# A nanobody against a RimI-like acetylase

The binder covers a surface of strands and short helices on the ribosomal protein S18 acetylase RimI-like enzyme from Alphaproteobacteria. The strands offer exposed backbone and a methionine and tyrosine patch, with polar and charged residues nearby.

Target: MSQNVVGIDGMIELVVEASAPVAGCSNVEISTLYVQPRHQGSGKGVALLQAGLVHARSSGHAGVWLAVNAENHGAVAFYERQAFQKAGETNYEIEDQRYLNSVMRRNL

Starting nanobody: QVQLQESGGGLVQAGGSLRLSCTASGRTLRNGLMGWFRQAPGKEREFVATVLMILGITDYADSVKGRFTISRDNAKNTVYLQMNSLKPEDTAVYYCAAIPRVGAEPPYRFNYWGQGTQVTVSS

This is the structural model for those sequences.
Amino acid sequence: MSQNVVGIDGMIELVVEASAPVAGCSNVEISTLYVQPRHQGSGKGVALLQAGLVHARSSGHAGVWLAVNAENHGAVAFYERQAFQKAGETNYEIEDQRYLNSVMRRNL
Amino acid sequence: QVQLQESGGGLVQAGGSLRLSCTASGRTLRNGLMGWFRQAPGKEREFVATVLMILGITDYADSVKGRFTISRDNAKNTVYLQMNSLKPEDTAVYYCAAIPRVGAEPPYRFNYWGQGTQVTVSS
């Protein structure tokens, strides 16, 4: 099941009952965090993320998790600055190609 | 893999209009981001417009806002760029670009690019 927070400049999507591919995570995934390209680096990503986290907490969830490409060091750093921690790694497969993803989590 | 095919470029007088199309093949981009960039000779490629395919959320460069409109047709895996009130400074090769799936990565770069279509606006 998905829950979206949509602003003029972007959206965040949460999927409940989404088991993480590693141990130690809740069952709430941040599946999408989109910010319009012209607003990258403007703090809009932080604002959307915080709105999604507030929504998840007010809905009674204890944590969230997400997966990003492990080589996307900018994304990993962004989430670490937002108090996410690495929880493990998993493979993401698309069109017979495998990519290593970092699974990151945060308590609420 | 995704291949992007642009069409609709050409020569037009200032004040005129053109409509560009870009069709993606190889996979569905329903959960993705598609858009347009342009590059004039000797200049860096610049952002023009994007649309988030699932929700239709759009974004535009300031230089084209109000004159250009991006739209999408998810059934055809296609985006359009309607360019009105064209100016000589809009002259460029226009590239279609795509991210197949927008994920939890707030910084992003487009993974797939078309070969480009020339737009020339005469004064």
């Amino acid at each position: 099941m998905s829950q979206n927070v949509v602003g003029i400049d972007g959206m965040i999507e949460l999927v409940v009952e989404a088991s993480a591919p590693v141990a130690g995570c809740s069952n709430v995934e941040i599946s999408t965090l989109y910010v319009q390209p012209r607003h990258q680096g403007s703090g809009k990503g932080v604002a959307l993320l915080q709105a999604g986290l507030v929504h998840a907490r007010s809905s009674g969830h204890a944590g969230v998790w997400l997966a990003v490409n492990a080589e996307n060091h900018g994304a990993v750093a962004f989430y670490e600055r937002q108090a996410f921690q690495k929880a493990g790694e998993t493979n993401y497969e698309i069109e017979d190609q495998r990519y290593l993803n970092s699974v990151m989590r945060r308590n609420l | 893999q995704v291949q992007l095919q642009e069409s609709g470029g050409g020569l037009v007088q200032a004040g005129g209009s053109l409509r560009l199309s870009c069709t993606a093949s190889g996979r569905t981009l329903r959960n993705g981001l598609m858009g347009w960039f342009r590059q004039a000779p000797g200049k860096e490629r610049e952002f023009v417009a994007t649309v988030l395919m699932i929700l239709g959320i759009t974004d535009y460069a300031d230089s084209v806002k109000g004159r250009f409109t991006i739209s999408r047709d998810n059934a055809k895996n296609t985006v359009y760029l309607q360019m009105n009130s064209l100016k000589p400074e809009d002259t460029a090769v226009y590239y279609c670009a795509a991210i197949p799936r927008v994920g939890a990565e707030p910084p992003y770069r487009f993974n797939y690019w078309g070969q480009g279509t020339q737009v020339t606006v005469s004064s």

Numbering runs sequentially along each chain, without an antibody scheme. All structures and binding outcomes here come from computation, and none has been measured. Each candidate is compared with the parent, the best design so far, and its replacements are carried forward only if it is predicted to bind better.

## L52F

The binder's L52, in CDR2, rests against target M11 and Y34. With phenylalanine here, binding is probably looser than the parent's. No reliable complex emerges, so whether the larger ring crowds its neighbors remains open.

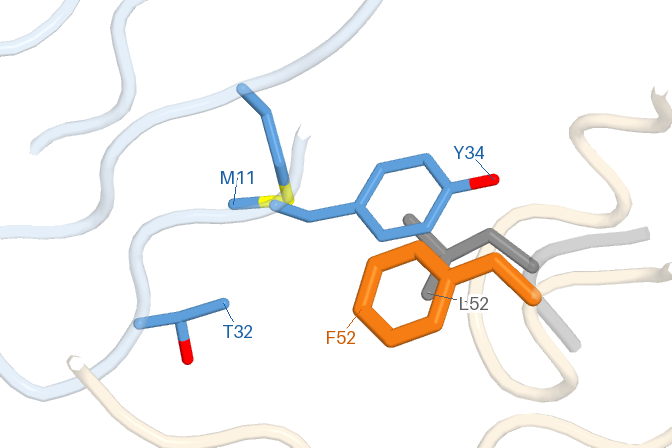
L52F near target M11, T32 and Y34, with the old side chain gray, the new one orange and target residues blue. Throughout, dashed lines are the polar contacts of just the one model drawn; the discussion ignores those that don't recur across predictions.

## D59F, V102T and A104M

In CDR2, D59 lies along target Q36, P37 and R38, forming a salt bridge with the arginine. In CDR3, V102 touches target T32 and Y34, and the backbone of A104 hydrogen-bonds to target Y79. When these replacements are introduced, predicted binding declines and the pose becomes uncertain. Phenylalanine cannot keep the salt bridge, though any of the three may be responsible.

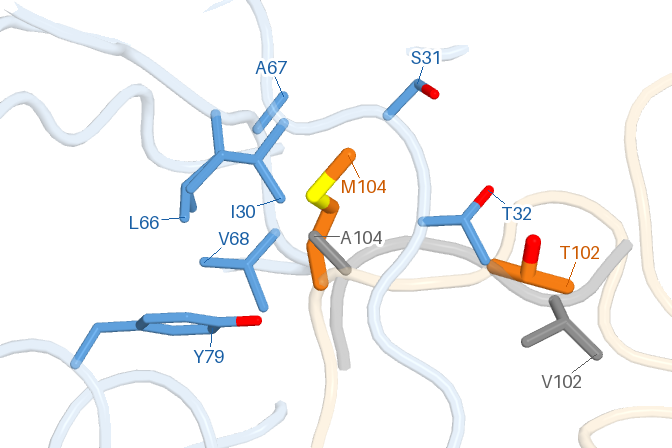
A104M and V102T near target S31, T32, A67 and Y79.

## A104T

Here only A104 changes, the CDR3 residue whose backbone bonds to target Y79. Threonine probably leaves the binder holding less tightly. Without a dependable pose, the effect of its branch and hydroxyl cannot be traced.

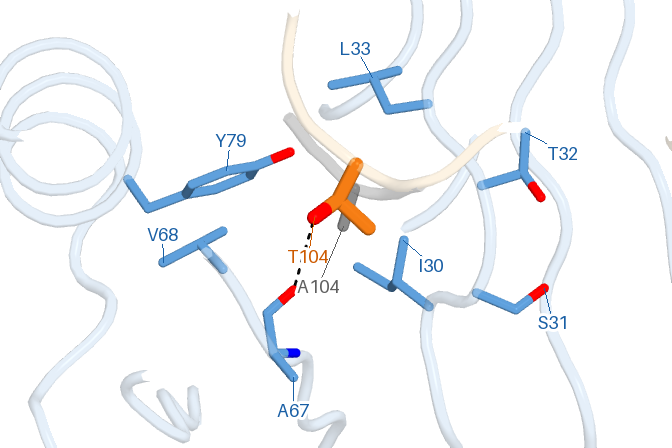
A104T near target I30, S31, A67 and Y79.

## L33I, V102F and G103N

The binder's L33, in CDR1, shares target Y34 with CDR3's V102, while G103 pairs backbone to backbone with the target's L33. Together, the replacements reduce predicted binding and leave the placement unresolved. Added bulk at 102 and 103 might disturb that close backbone approach.

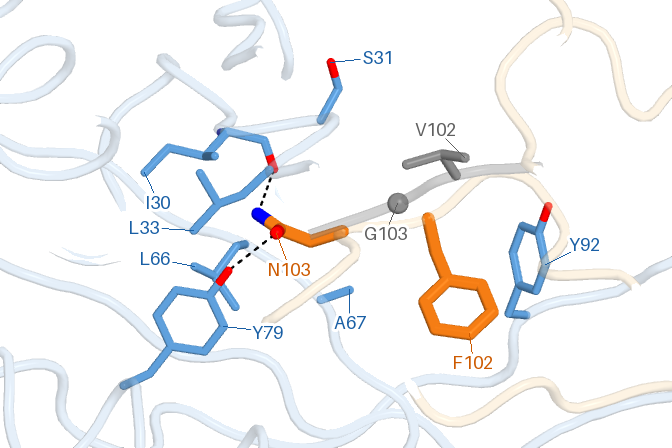
G103N and V102F near target S31, L33, Y79 and Y92.

## G103N, A104T and P106I

These CDR3 positions supply backbone bonds to target L33 and Y79, with P106 nestled against target L33, F78 and Y79. The candidate is probably a looser binder than the parent. No convincing pose is found; losing both glycine's freedom and proline's rigidity could reshape the loop.

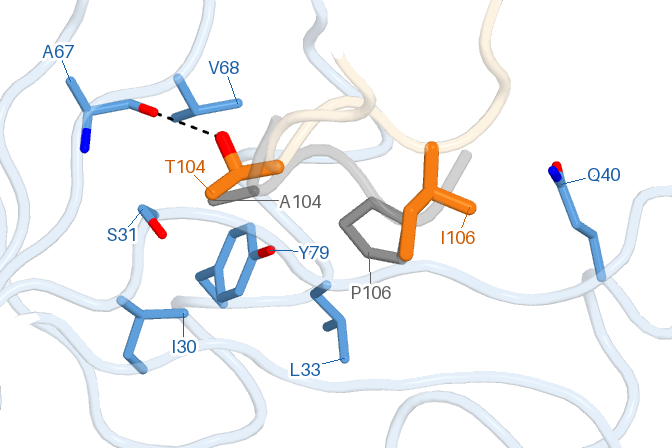
A104T and P106I near target S31, L33, Q40 and Y79.

## I57K

CDR2's I57 only grazes target V6, I8, G10, Y34 and Q36. When lysine takes its place, modelled binding declines. The complex is poorly defined, but a charge may be unwelcome beside this largely nonpolar patch.

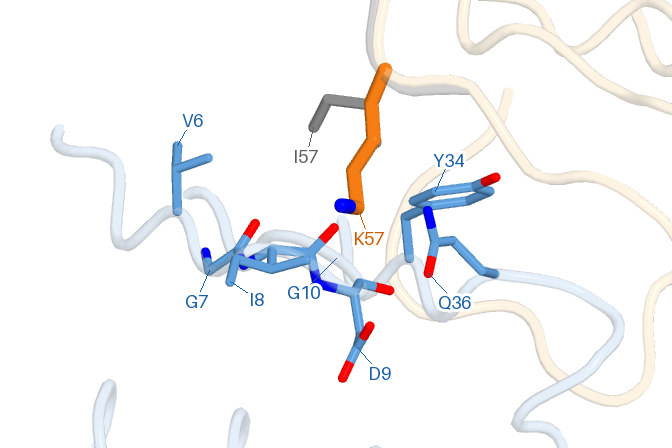
I57K laid onto the parent's pose, near target V6, I8, Y34 and Q36.

## L33A, L52F and A104T

The binder's L33 and L52 both touch target Y34, L52 also reaches target M11, and A104 bonds through its backbone to target Y79. The combination probably leaves the binder holding far more tightly, and it becomes the parent.

A33 now just brushes target Y34, while F52 covers target M11 and Y34. T104 keeps the backbone bond, meets target S31 and adds a hydrogen bond to the backbone of target A67. Elsewhere, binder I57 settles on target M11, I99 takes over target P37 from F47, and D59 and V102 each lose a hydrogen bond.

L52F and A104T each lowered predicted binding alone, so context matters. The small alanine may make room for the phenylalanine, but no candidate isolates its contribution.

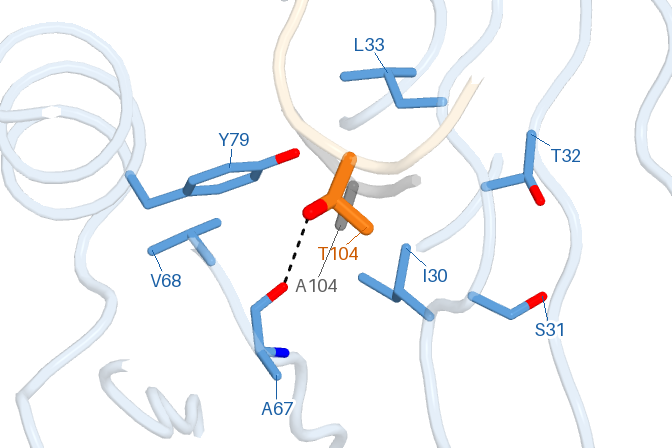
A104T near target S31, T32, A67 and Y79.

## T104S

The parent's T104 touches target S31 and hydrogen-bonds to target A67 and Y79. In this binder, serine sharply reduces predicted binding, leaving no trustworthy pose. Since serine retains a hydroxyl, the missing methyl probably helps fill the site or orient that group.

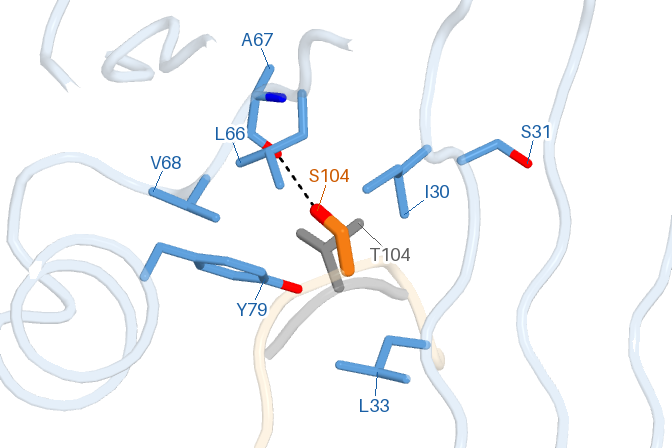
T104S near target S31, A67, V68 and Y79.

## T104M

Methionine replaces the same threonine, beside target S31, A67 and Y79. Binding is probably far looser than the parent's. The binder finds no settled position, and a long side chain without a hydroxyl plausibly suits this site poorly.

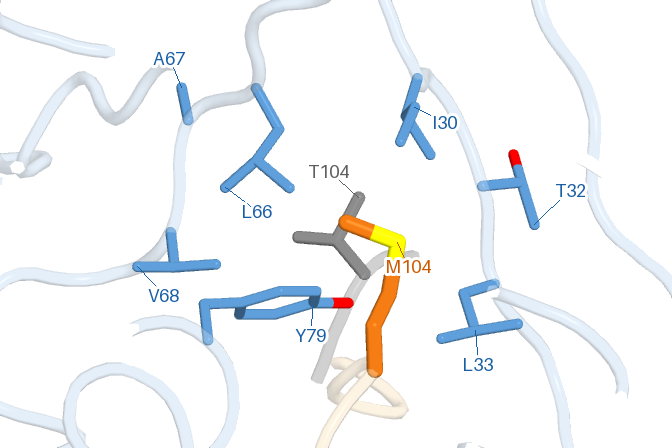
T104M near target I30, T32, A67 and Y79.

## L55S, I99F and G103L

CDR2's L55 rests on target M11. In CDR3, I99 rests on target P37, and G103 pairs with the backbone of target L33. When all three change, predicted binding falls steeply and the pose is in doubt. Lost nonpolar contact at 55 or crowding in CDR3 could each contribute.

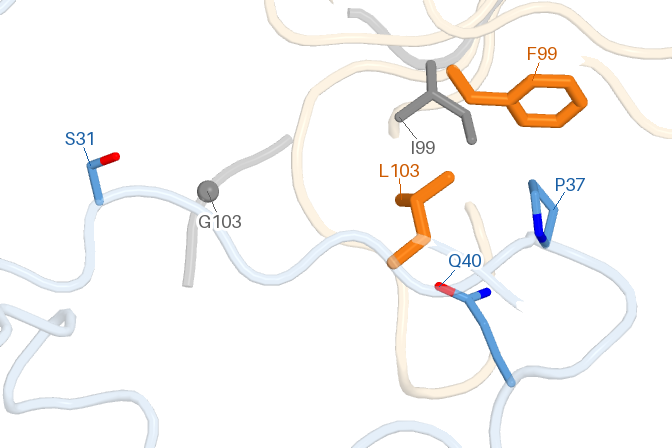
G103L and I99F laid onto the parent's pose, near target S31, P37 and Q40.

## F52L, I57L and I99V

The binder's F52 covers target M11 and Y34, I57 meets target V6 and M11, and I99 touches target P37. These replacements probably leave binding much weaker. No credible complex results, although all remain hydrophobic, which suggests that size and shape matter too.

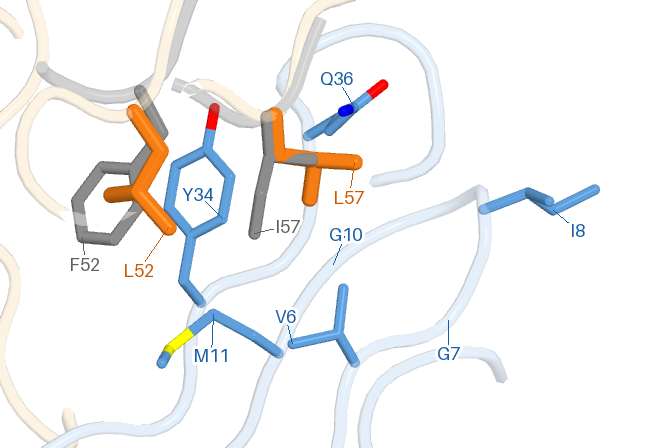
I57L and F52L near target V6, M11, Y34 and Q36.

## R101G

CDR3's R101 makes only glancing contact with target Y92 and I94. Glycine here greatly reduces predicted binding and leaves the pose undetermined. Such light contacts do not explain the loss; glycine may make the loop too flexible.

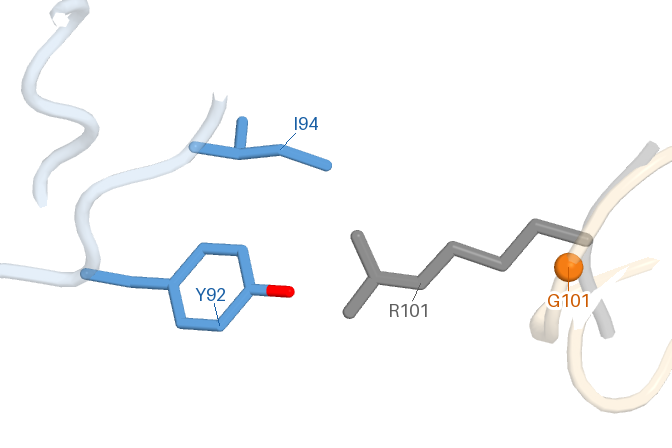
R101G laid onto the parent's pose, near target Y92 and I94.

## Y108N

CDR3's Y108 hydrogen-bonds to the backbone of target L33, lies against target Q40 and bonds to it through its own backbone. With asparagine, binding is probably far looser. There is no firm pose to inspect, but the shorter side chain would presumably lack the ring's reach and packing surface.

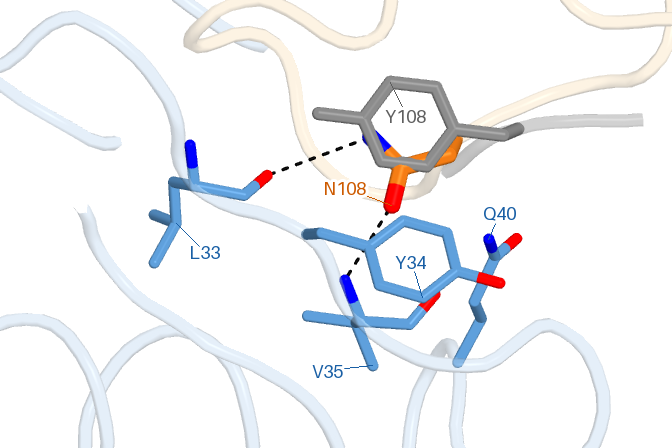
Y108N near target L33, Y34, V35 and Q40.

## F52L

This candidate changes only the binder's F52, which spans target M11 and Y34. When leucine returns, predicted binding declines. L52 keeps target Y34 but loses M11. Binder Y108 gains contact with target Y34, while I99 and P106 lose target P37 and V35, respectively. In this parent, the ring appears to bridge the patch better.

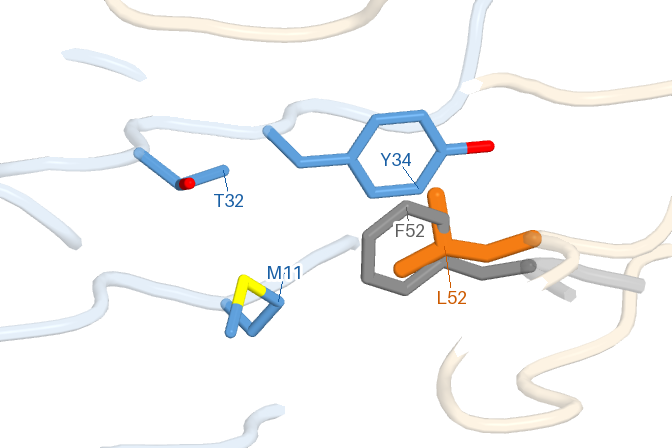
F52L near target M11, T32 and Y34.

## I54L

CDR2's I54 has no lasting contact with the target. Leucine probably leaves the binder holding more tightly, and it is carried forward. L54 also stays clear of the target, so contacts do not explain the gain; an effect on loop shape is possible.

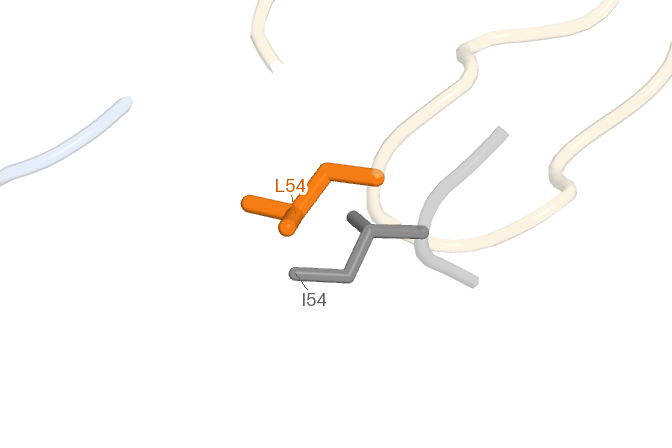
I54L, with no target residue close enough to draw.

## L55Y

The neighboring L55 in CDR2 leans on target M11. In this binder, tyrosine boosts predicted binding and joins the parent. Y55 retains the methionine contact and extends to target E13, packing against it and forming a hydrogen bond. A nonpolar ring with a polar tip seems well suited to this boundary between methionine and glutamate.

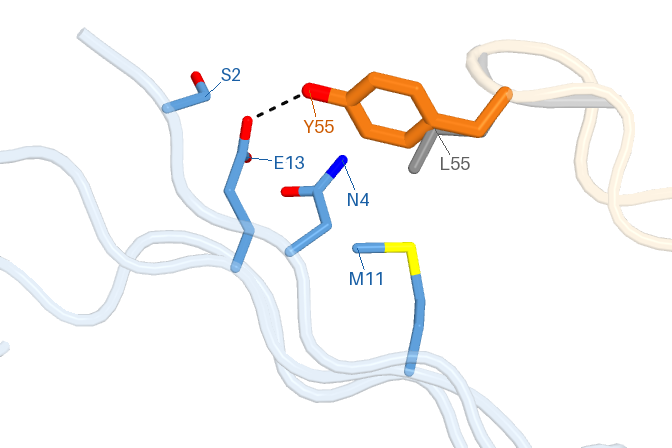
L55Y near target S2, N4, M11 and E13.

## T104L

The binder's T104 now touches target I30 and S31, alongside its bonds to target A67 and Y79. With leucine, binding is probably far looser than the parent's. L104 adds contact with target T32 and V68 and keeps the Y79 bond, but loses the bond to A67. Binder R101 also parts from target I94, and P106 from target L33 and V35. The extra bulk apparently costs more in loop fit and hydrogen bonding than it returns in packing.

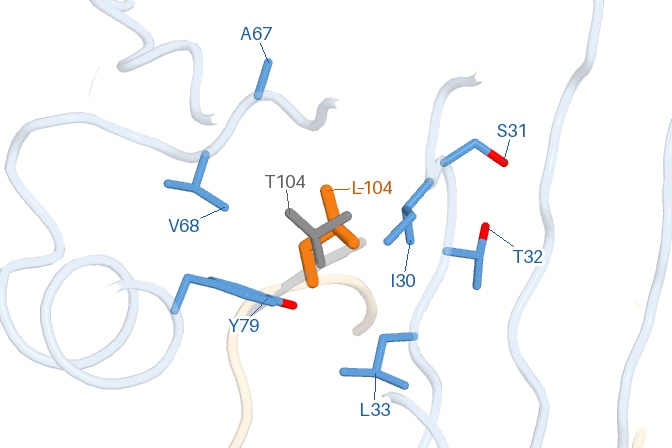
T104L near target I30, T32, A67 and V68.

## F52L, T104I and Y108S

The binder's F52 covers target M11, T32 and Y34, T104 bonds to target A67 and Y79, and Y108 engages target L33 and Q40. When they are replaced together, predicted binding drops sharply and no clear pose remains. Two rings and threonine's hydroxyl disappear at once, so the cost cannot be apportioned.

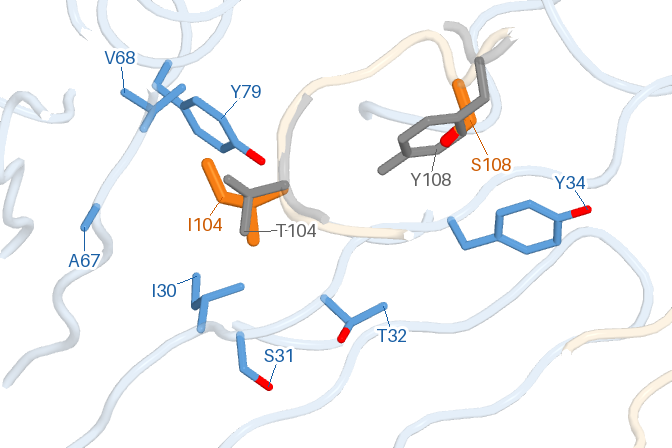
T104I and Y108S near target S31, Y34, A67 and Y79.

## The resulting design

The best design carries L33A, L52F, I54L, L55Y and A104T. Its interface is modelled with confidence, and it is predicted to bind far better than the starting nanobody.

Final sequence: QVQLQESGGGLVQAGGSLRLSCTASGRTLRNGAMGWFRQAPGKEREFVATVFMLYGITDYADSVKGRFTISRDNAKNTVYLQMNSLKPEDTAVYYCAAIPRVGTEPPYRFNYWGQGTQVTVSS

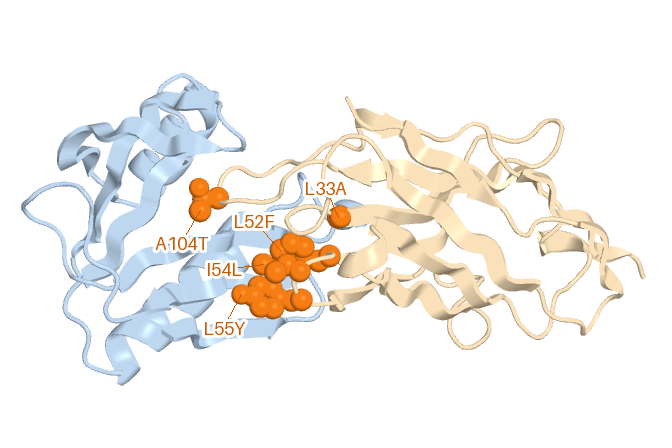
The final complex, with the target pale blue, the binder pale orange and side chains that differ from the start as orange spheres.

## What this target asks of a binder

The predictions favor aromatic cover from CDR2: phenylalanine at 52 over target M11 and Y34, and tyrosine at 55 reaching from target M11 to E13. Isoleucine is preferred to lysine at 57, and leucine to isoleucine at 54. The phenylalanine is favored only in designs that also carry A33 and T104, so these three are best kept together.

In CDR3, that setting favors threonine at 104, compact and able to bond to the backbone of target A67. Serine, methionine and leucine all fare much worse there, as do glycine at 101 and asparagine in place of Y108.

Other modelled contacts are worth preserving, though none is tested alone: binder G103 against the backbone of target L33, P106 on target L33 and V35, E105 bonding to target N69 and N72, and D59 paired with target R38. Overall, the predictions favor rings on the exposed patch and argue against added bulk where CDR3 meets the target's backbone.